Shaping a minibinder for a flavin reductase-like protein

How does a small protein grip a surface where long, charged arginine and lysine side chains lie among glycines that offer only backbone? The charges are comfortable in water, while the bare stretches need a close match in shape. This site on a flavin reductase-like domain-containing protein from Bacillota poses both problems to an 88-residue helical minibinder. All structures and binding effects here are computed predictions, and none has been measured.

Target sequence: MSRDVTYNELSAKALEILRKGAFLTTAGNNKINTMTIGWGNIGIAWQKPVFMVMVRPSRYTYELIEKSNEFTVSIPFKDMGRALGICGSKSGRELDKFAAAGLKTVAAKKISTPVIADCGLHYECKVIYKQEMIPEQLAAADQSACYPSGDYHTLYFGEIVASYIDY

Starting binder: SKGLTPEEETEATIAELDLLVDVMDGMMEEMWMFVEPELIPEAREDYKKVRKEGLAVLKSGDVDEARAMIEVIRKFFKKFFGFDITPV

The two are predicted to dock like this:
């Protein structure tokens, strides 16, 4: 059960929650992965509502999003701190993140990539532009603070093709 | 415990500690900026000590020390990230 919202109707709330974490979900080759994100933008570009997400090439999500050109962002409206912590790990640990985090998926409305069940607010996105970061274009202080070991993000700009809350 | 043998309880406790160390590593590497700025130096200091102890306990396999270490890590998450890592 869900209620459609416009892309910006709850964007202030979504961005506030994003500071504490949200779920970036990708799928491909019969695999689904989710990871915790804390950085992103919601706005307008190329005459479209877009959600920009950032993914390091070292994360499994990178392989999937490069193949699918889709992603979903699920913004938790409840305390999901343990799940956010588990999905934030990129350790070499091989575990079923969904089982460990107590997470389930439900089918998306517009794309093949699912959303996190019982989460809150969802954005379904189709990638329309990506940009590998150019390190020298980032201010030196931010380079040092955020990328001491490299592994710079790729920026993915996804057209928001659906946005809705579940309840 | 849900009727687990002492061996099963030990394995579950060690597995939980192993998971929490991995989660702590990920959060400190990827999400440290969510710690209040004035607390970041303390979080980095505490992380180093807590991680070192956690790995030593995992190597030893002492279940009583693992239970104590799990509580230390739970307090770490509550203090610096503002959530309780306790299973639901």
């Amino acid at each position: 059960m869900s209620r459609d919202v416009t892309y910006n109707e709850l964007s202030a709330k979504a961005l506030e929650i994003l500071r504490k974490g949200a779920f970036l979900t990708t799928a491909g080759n019969n695999k689904i992965n989710t990871m915790t994100i804390g950085w992103g933008n919601i706005g307008i570009a190329w005459q479209k509502p877009v959600f920009m997400v950032m993914v390091r090439p070292s994360r499994y999500t990178y392989e999937l999003i490069e193949k699918s050109n889709e992603f979903t962002v699920s913004i938790p409206f409840k305390d999901m701190g343990r799940a956010l912590g588990i999905c934030g790990s990129k350790s070499g640990r091989e575990l079923d993140k969904f089982a460990a985090a107590g997470l389930k998926t439900v089918a998306a409305k517009k794309i093949s990539t699912p959303v996190i069940a019982d989460c809150g607010l969802h954005y379904e996105c189709k990638v329309i532009y990506k940009q590998e970061m150019i390190p020298e274009q980032l201010a030196a202080a931010d380079q040092s603070a955020c990328y001491p070991s490299g592994d710079y993000h790729t920026l993915y700009f996804g057209e928001i093709v659906a946005s809705y809350i579940d309840y | 415990s849900k009727g687990l043998t002492p061996e099963e309880e030990t394995e579950a406790t060690i597995a939980e500690l192993d998971l929490l160390v991995d989660v702590m590593d990920g959060m400190m590497e990827e999400m440290w900026m969510f710690v209040e700025p004035e607390l970041i130096p303390e979080a980095r200091e505490d992380y180093k000590k807590v991680r070192k102890e956690g790995l030593a306990v995992l190597k030893s396999g002492d279940v009583d020390e693992a239970r104590a270490m799990i509580e230390v890590i739970r307090k770490f998450f509550k203090k610096f990230f503002g959530f309780d890592i306790t299973p639901v």

The binder meets the target through its first helix and a loop near its C-terminus. Every change is made in the binder. Each candidate is built from and compared with the baseline, the leading design at that point, and its changes carry forward only if it becomes the new baseline.

What does E16→Q + L19→H do in the first helix? Predicted affinity decreases. Binder E16 forms a salt bridge with target R82, whereas neutral Q16 finds no lasting partner. Binder L19 rests against target I86, but the more polar H19 only grazes target L95, and the binder shifts. Either lost contact could contribute.

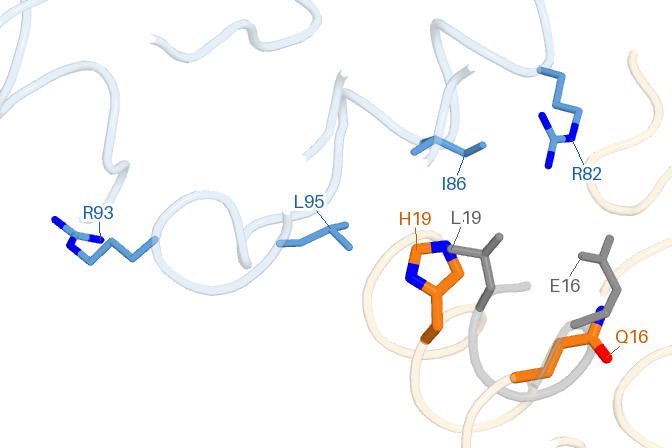
E16→Q + L19→H near target R82, I86 and L95, with old side chains gray, new ones orange and target residues blue. Only one of the repeated predictions is pictured each time, with dashes for its possible hydrogen bonds; the discussion ignores those that don't recur across predictions.

How does E16→D + L19→Y fare? It underperforms in silico. D16 keeps the negative charge but loses target R82, perhaps because it is shorter. Y19 touches target I86 and L95, and in the shifted pose binder D22 hydrogen-bonds to the backbone of target K90 and S91. These additions apparently do not offset the losses, which include binder V23's contact with target I86.

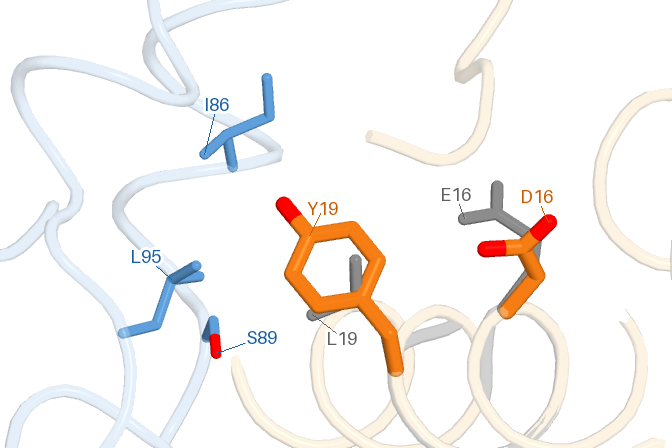
E16→D + L19→Y beside target I86, S89 and L95, with the old binder overlaid on the new pose.

What follows from A15→G + E30→Y? The pair is predicted to be harmless, and the baseline stays. Position 15 has no stable target contact either way. Y30 trades salt bridges with target R56 and K90 for contact with target R59, while binder D22 takes up a bridge to that lysine, which may compensate.

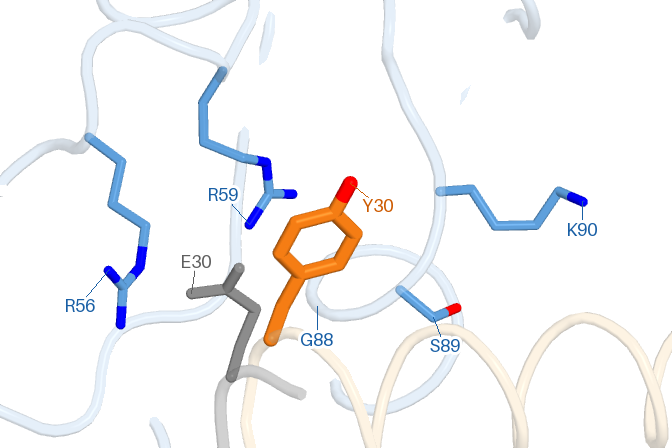
E30→Y among target R56, R59 and K90.

Does M27→F + F34→I make a difference? Predicted affinity is about the same, so neither change is kept. F27 extends methionine's contact with target G85 to target T36, L84 and G88. Where F34 meets target R19, K20 and G38, the smaller I34 retains only the lysine. The two effects may cancel.

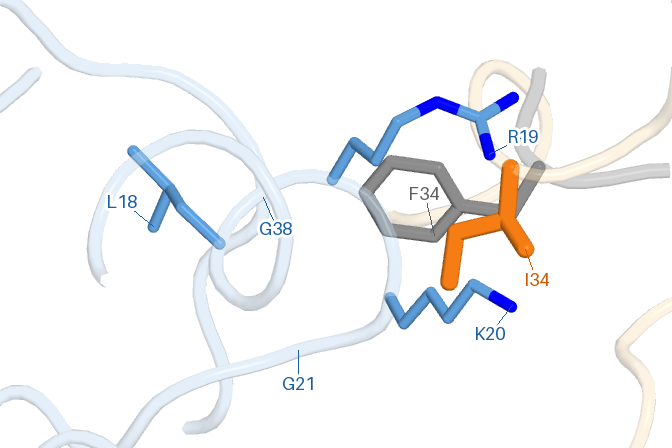
F34→I beside target R19, K20 and G38.

What about L20→F + I85→R? The result is a large predicted loss. In the baseline, L20 brushes target R82, while I85 in the terminal loop lies against that arginine and makes a backbone hydrogen bond to it. The candidate cannot be placed reliably on the target. Repulsion between the arginines is plausible, although the bulkier F20 may also matter.

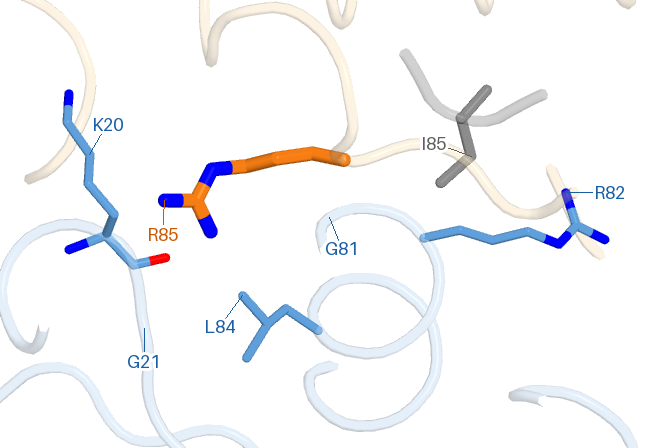
I85→R near target K20 and R82, with the candidate overlaid on the earlier pose.

How does the binder respond to D18→T + M33→R? Predicted affinity decreases sharply, and the binding arrangement becomes uncertain. D18 has no persistent partner in the baseline, but M33 lies against target W39. A charged arginine may be costly to bury where methionine covers that aromatic ring.

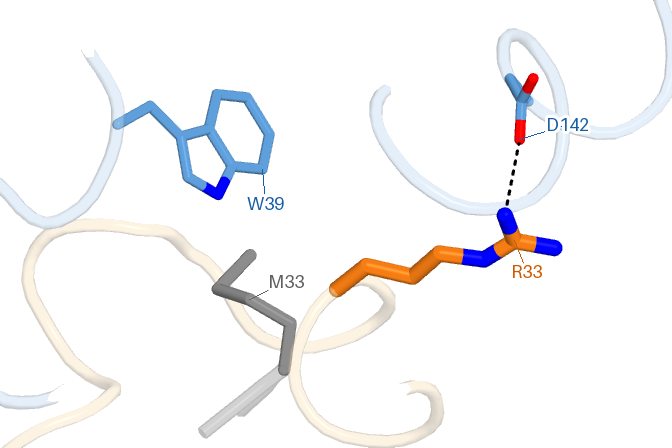
M33→R near target W39 and D142.

What happens in the terminal loop with F83→T + I85→W? The pair is expected to reduce affinity greatly. F83 originally covers target G81, and I85 meets target R82. Threonine removes a broad, flat ring, while tryptophan adds bulk nearby. Either could spoil the fit, but there is no dependable model of the new contacts.

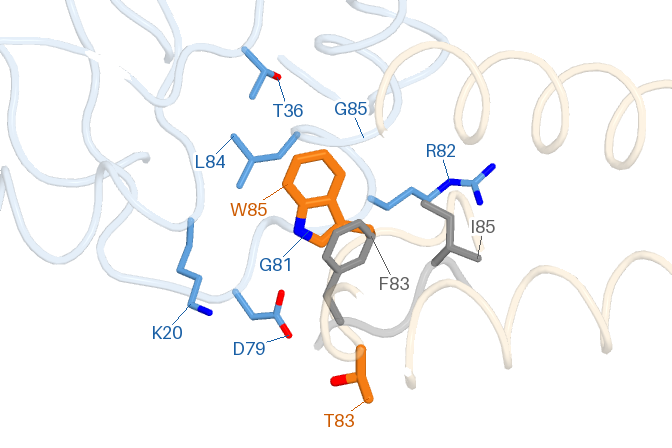
F83→T + I85→W near target G81, R82 and G85, overlaid on the earlier pose.

Where does L19→K + E30→G lead? It brings a large predicted loss and an unresolved pose. Lysine puts a charge where leucine meets nonpolar target I86. Glycine removes the acid that pairs with target R56 and K90, and may loosen the helix. Since the Y30 candidate tolerates losing those bridges, they are unlikely to be the whole explanation.

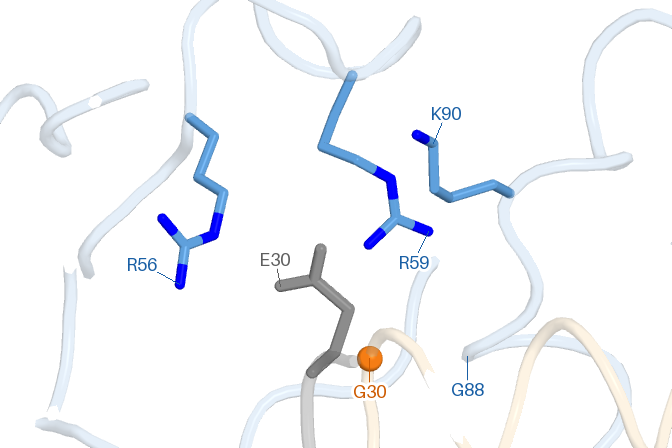
E30→G beside target R56, R59 and K90.

What is the effect of L20→P + F83→Y? Predicted affinity increases, and this candidate becomes the baseline. Y83 keeps the contact with target G81 and adds target G85, consistent with a ring lying over exposed backbone. P20 gives up a faint contact with target R82 and, as a proline, may distort the helix. The binder shifts: its L19 reaches target L95 and A100, its G26 hydrogen-bonds backbone to backbone with target K90, and its E16 loses target R82. Neither change can be credited alone.

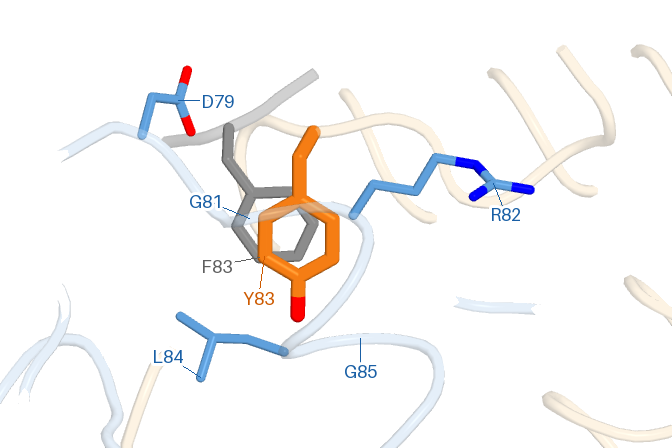
F83→Y beside target G81, R82 and G85.

How does V23→A + D84→H compare? It underperforms badly in silico. V23 sits against target I86, whereas the smaller A23 only skims target S89. Position 84 moves from a light touch on target R82 to contact with target K20, and binder Y83 loses target G81. Poorer packing in both helix and loop may be responsible.

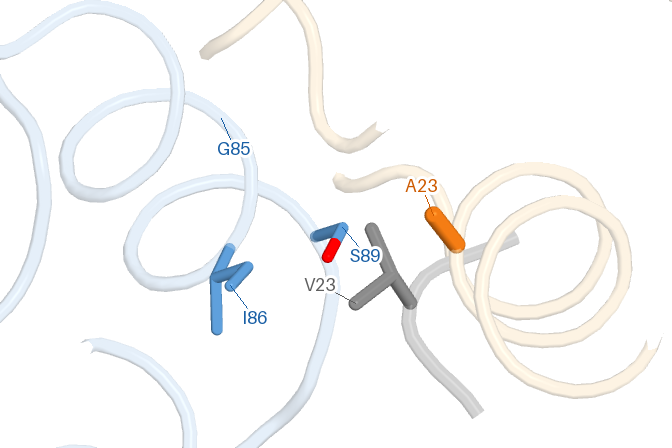
V23→A near target G85, I86 and S89.

What comes of F34→G + V88→D? The pair is predicted to be very harmful, and no trustworthy placement emerges. In this baseline, F34 nestles among target R19, K20, G21, T36 and G38, while V88 has no regular partner. Removing the entire side chain at position 34 is the likelier cause.

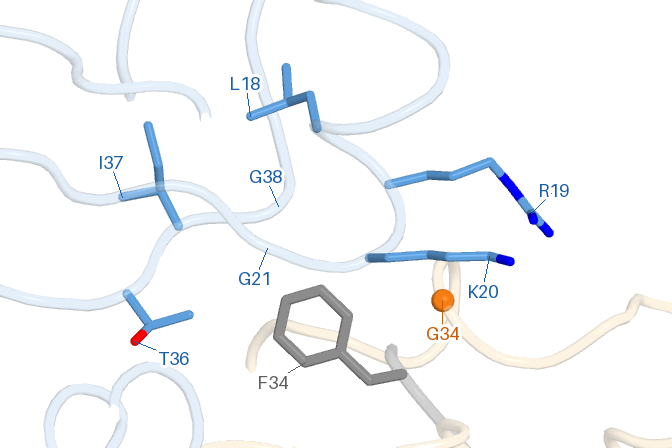
F34→G among target R19, K20, G21, T36 and G38.

Does D18→F + L58→I matter? Predicted affinity decreases steeply, leaving the pose in doubt. D18 makes no sustained contact in the baseline, and L58, in the second helix, only grazes target R93. These contacts do not explain the result.

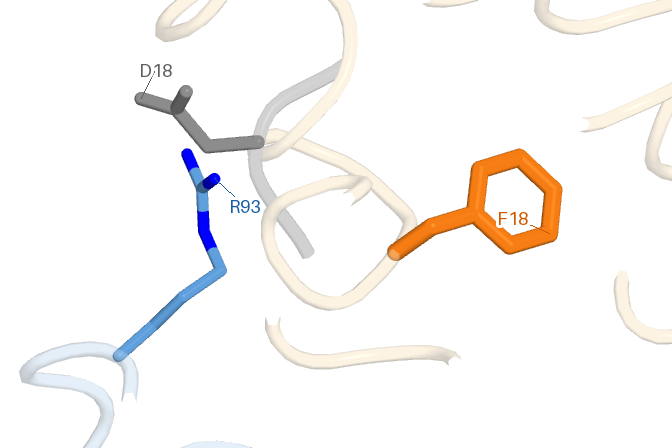
D18→F near target R93, with the candidate overlaid on the earlier pose.

What does E29→D + F34→V produce? It gives a large predicted loss. E29 lightly touches target R56 and R59, and D29 settles against the former. V34 keeps target R19 and K20 but no longer reaches target G21, T36 or G38. Binder M28 also loses its backbone hydrogen bond with target G88. Valine may underfill the site, though the earlier tolerance of I34 alongside F27 suggests that context matters.

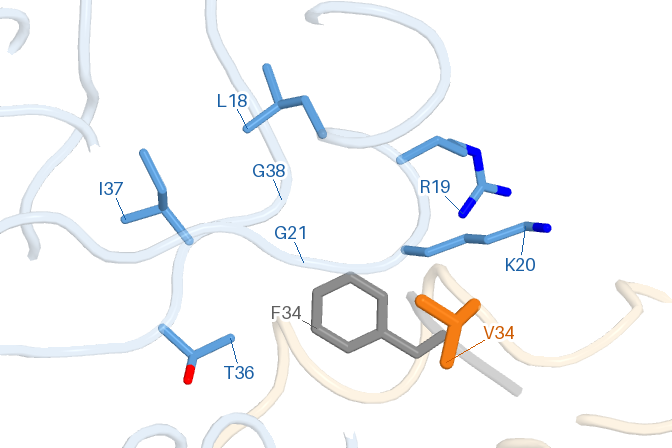
F34→V beside target R19, K20, T36 and G38.

And M33→I + F34→N? This pair is expected to reduce affinity markedly, with no reliable bound arrangement. M33 covers target G38 and W39, next to the patch occupied by binder F34. Branched isoleucine is less adaptable than methionine, and asparagine is small and polar, so both may match this surface poorly.

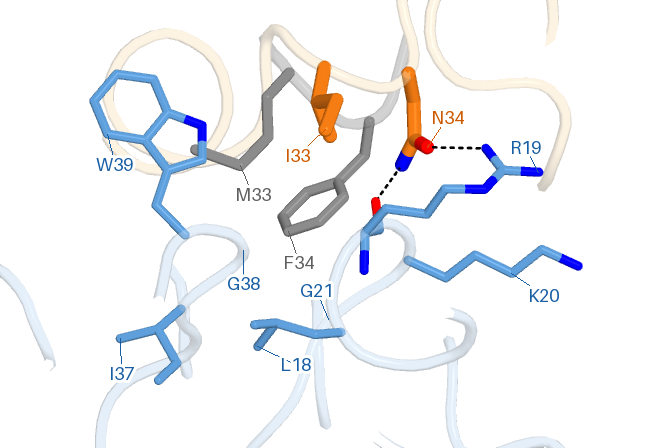
M33→I + F34→N near target K20, G38 and W39.

How does V23→H + E29→D turn out? Predicted affinity decreases greatly, and the new contacts cannot be assigned. Histidine puts a larger, polar ring where valine meets target I86. However, the shortening of E29, near target R56 and R59, also features in an earlier large predicted loss, so it could share the blame.

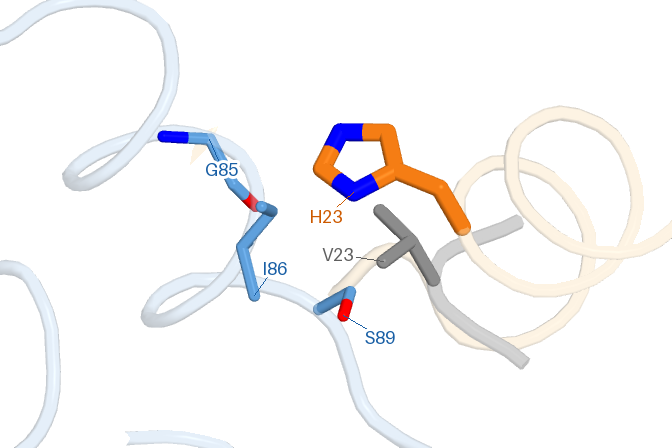
V23→H beside target G85, I86 and S89.

What happens with P20→L + W32→V? The candidate outperforms the baseline in silico and replaces it. W32 has no firm contact in the preceding pose, whereas compact V32 fits against target W39 and C146. Restored L20 again brushes target R82 and should suit a helix better than proline. The binder shifts, recovering the bridge from its E16 to target R82 and the contacts of its V23 and M27 with target G85. Local fit and helix shape may both contribute.

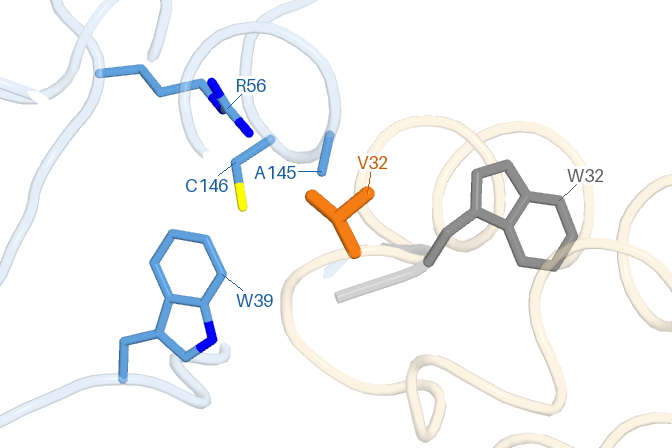
W32→V near target W39, A145 and C146, with the old binder overlaid on the new pose.

How does V32→M + D84→E perform? It is predicted to be harmful. M32 keeps target C146 but exchanges target W39 for A145, and binder M33 loses its backbone hydrogen bond to that tryptophan. E84 retains the backbone bond with target R82 and adds one to target D79, though this puts acidic residues in contact. The weaker hold on the tryptophan or charge repulsion could account for the outcome.

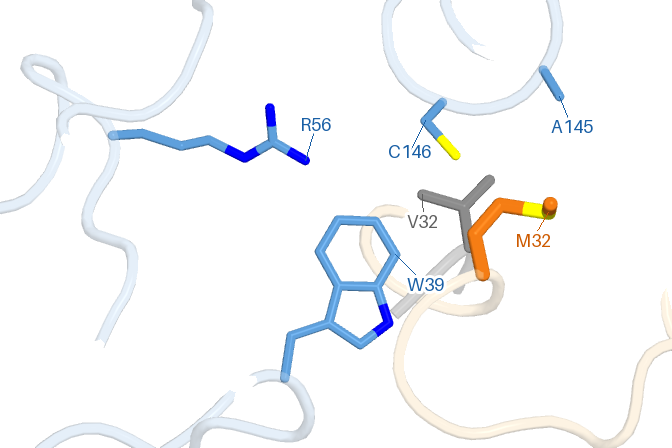
V32→M beside target W39, A145 and C146.

What does K78→L + Y83→W do? It yields a predicted gain and becomes the baseline. Position 78, in the third helix, has no lasting target contact before or after. W83 preserves tyrosine's contacts with target G81, L84 and G85, reaches target T36, and hydrogen-bonds to the backbone of target K20. Binder V23 and G26 also gain backbone hydrogen bonds to target S89 and K90, respectively. Tryptophan's larger ring and NH donor offer a likely explanation, although an indirect effect of L78 cannot be excluded.

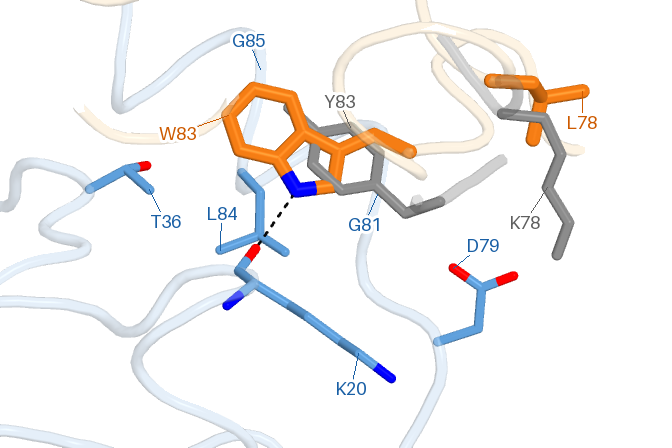
K78→L + Y83→W with target K20, T36, G81, L84 and G85.

This last candidate is the best overall and far outperforms the starting binder in silico. With position 20 back to leucine, its net changes are W32→V + K78→L + F83→W, and its interface is modelled with confidence.

Final binder: SKGLTPEEETEATIAELDLLVDVMDGMMEEMVMFVEPELIPEAREDYKKVRKEGLAVLKSGDVDEARAMIEVIRKFFLKFFGWDITPV

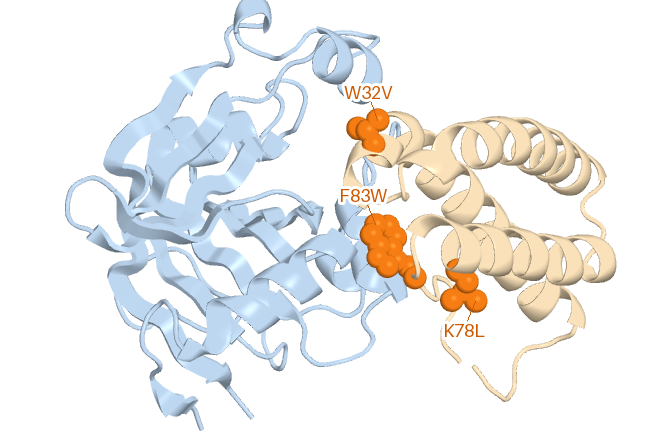
The whole final complex, with the target pale blue, the binder pale orange and side chains that differ from the start as orange spheres.

For this target, the predictions favor close nonpolar packing bordered by acidic side chains. They favor a large aromatic at binder position 83, ideally tryptophan, over target G81 and G85. Around target T36 to W39, the preferred binder combination is compact V32, flexible M33 and aromatic F34. Binder L19 and V23 supply aliphatic contacts with target L95 and I86, binder M27 covers target G88 and S89, and binder I85 and P87 lie against target R82.

At the border, the final model pairs binder E16 with target R82, binder D18 and D22 with target R93, binder E29 and E30 with target R56, and binder E36 with target R19. Not every bridge appears essential, since some candidates lose those of E16 or E30 without a net predicted cost.

Because the changes come in pairs, warnings about single positions remain inferences. Within that limit, the predictions favor keeping D18 and the full reach of E16 and E29. They also favor avoiding positive charge at binder positions 19, 33 and 85, very small or small polar residues at 34 and 83, and either shrinking or enlarging the valine at 23.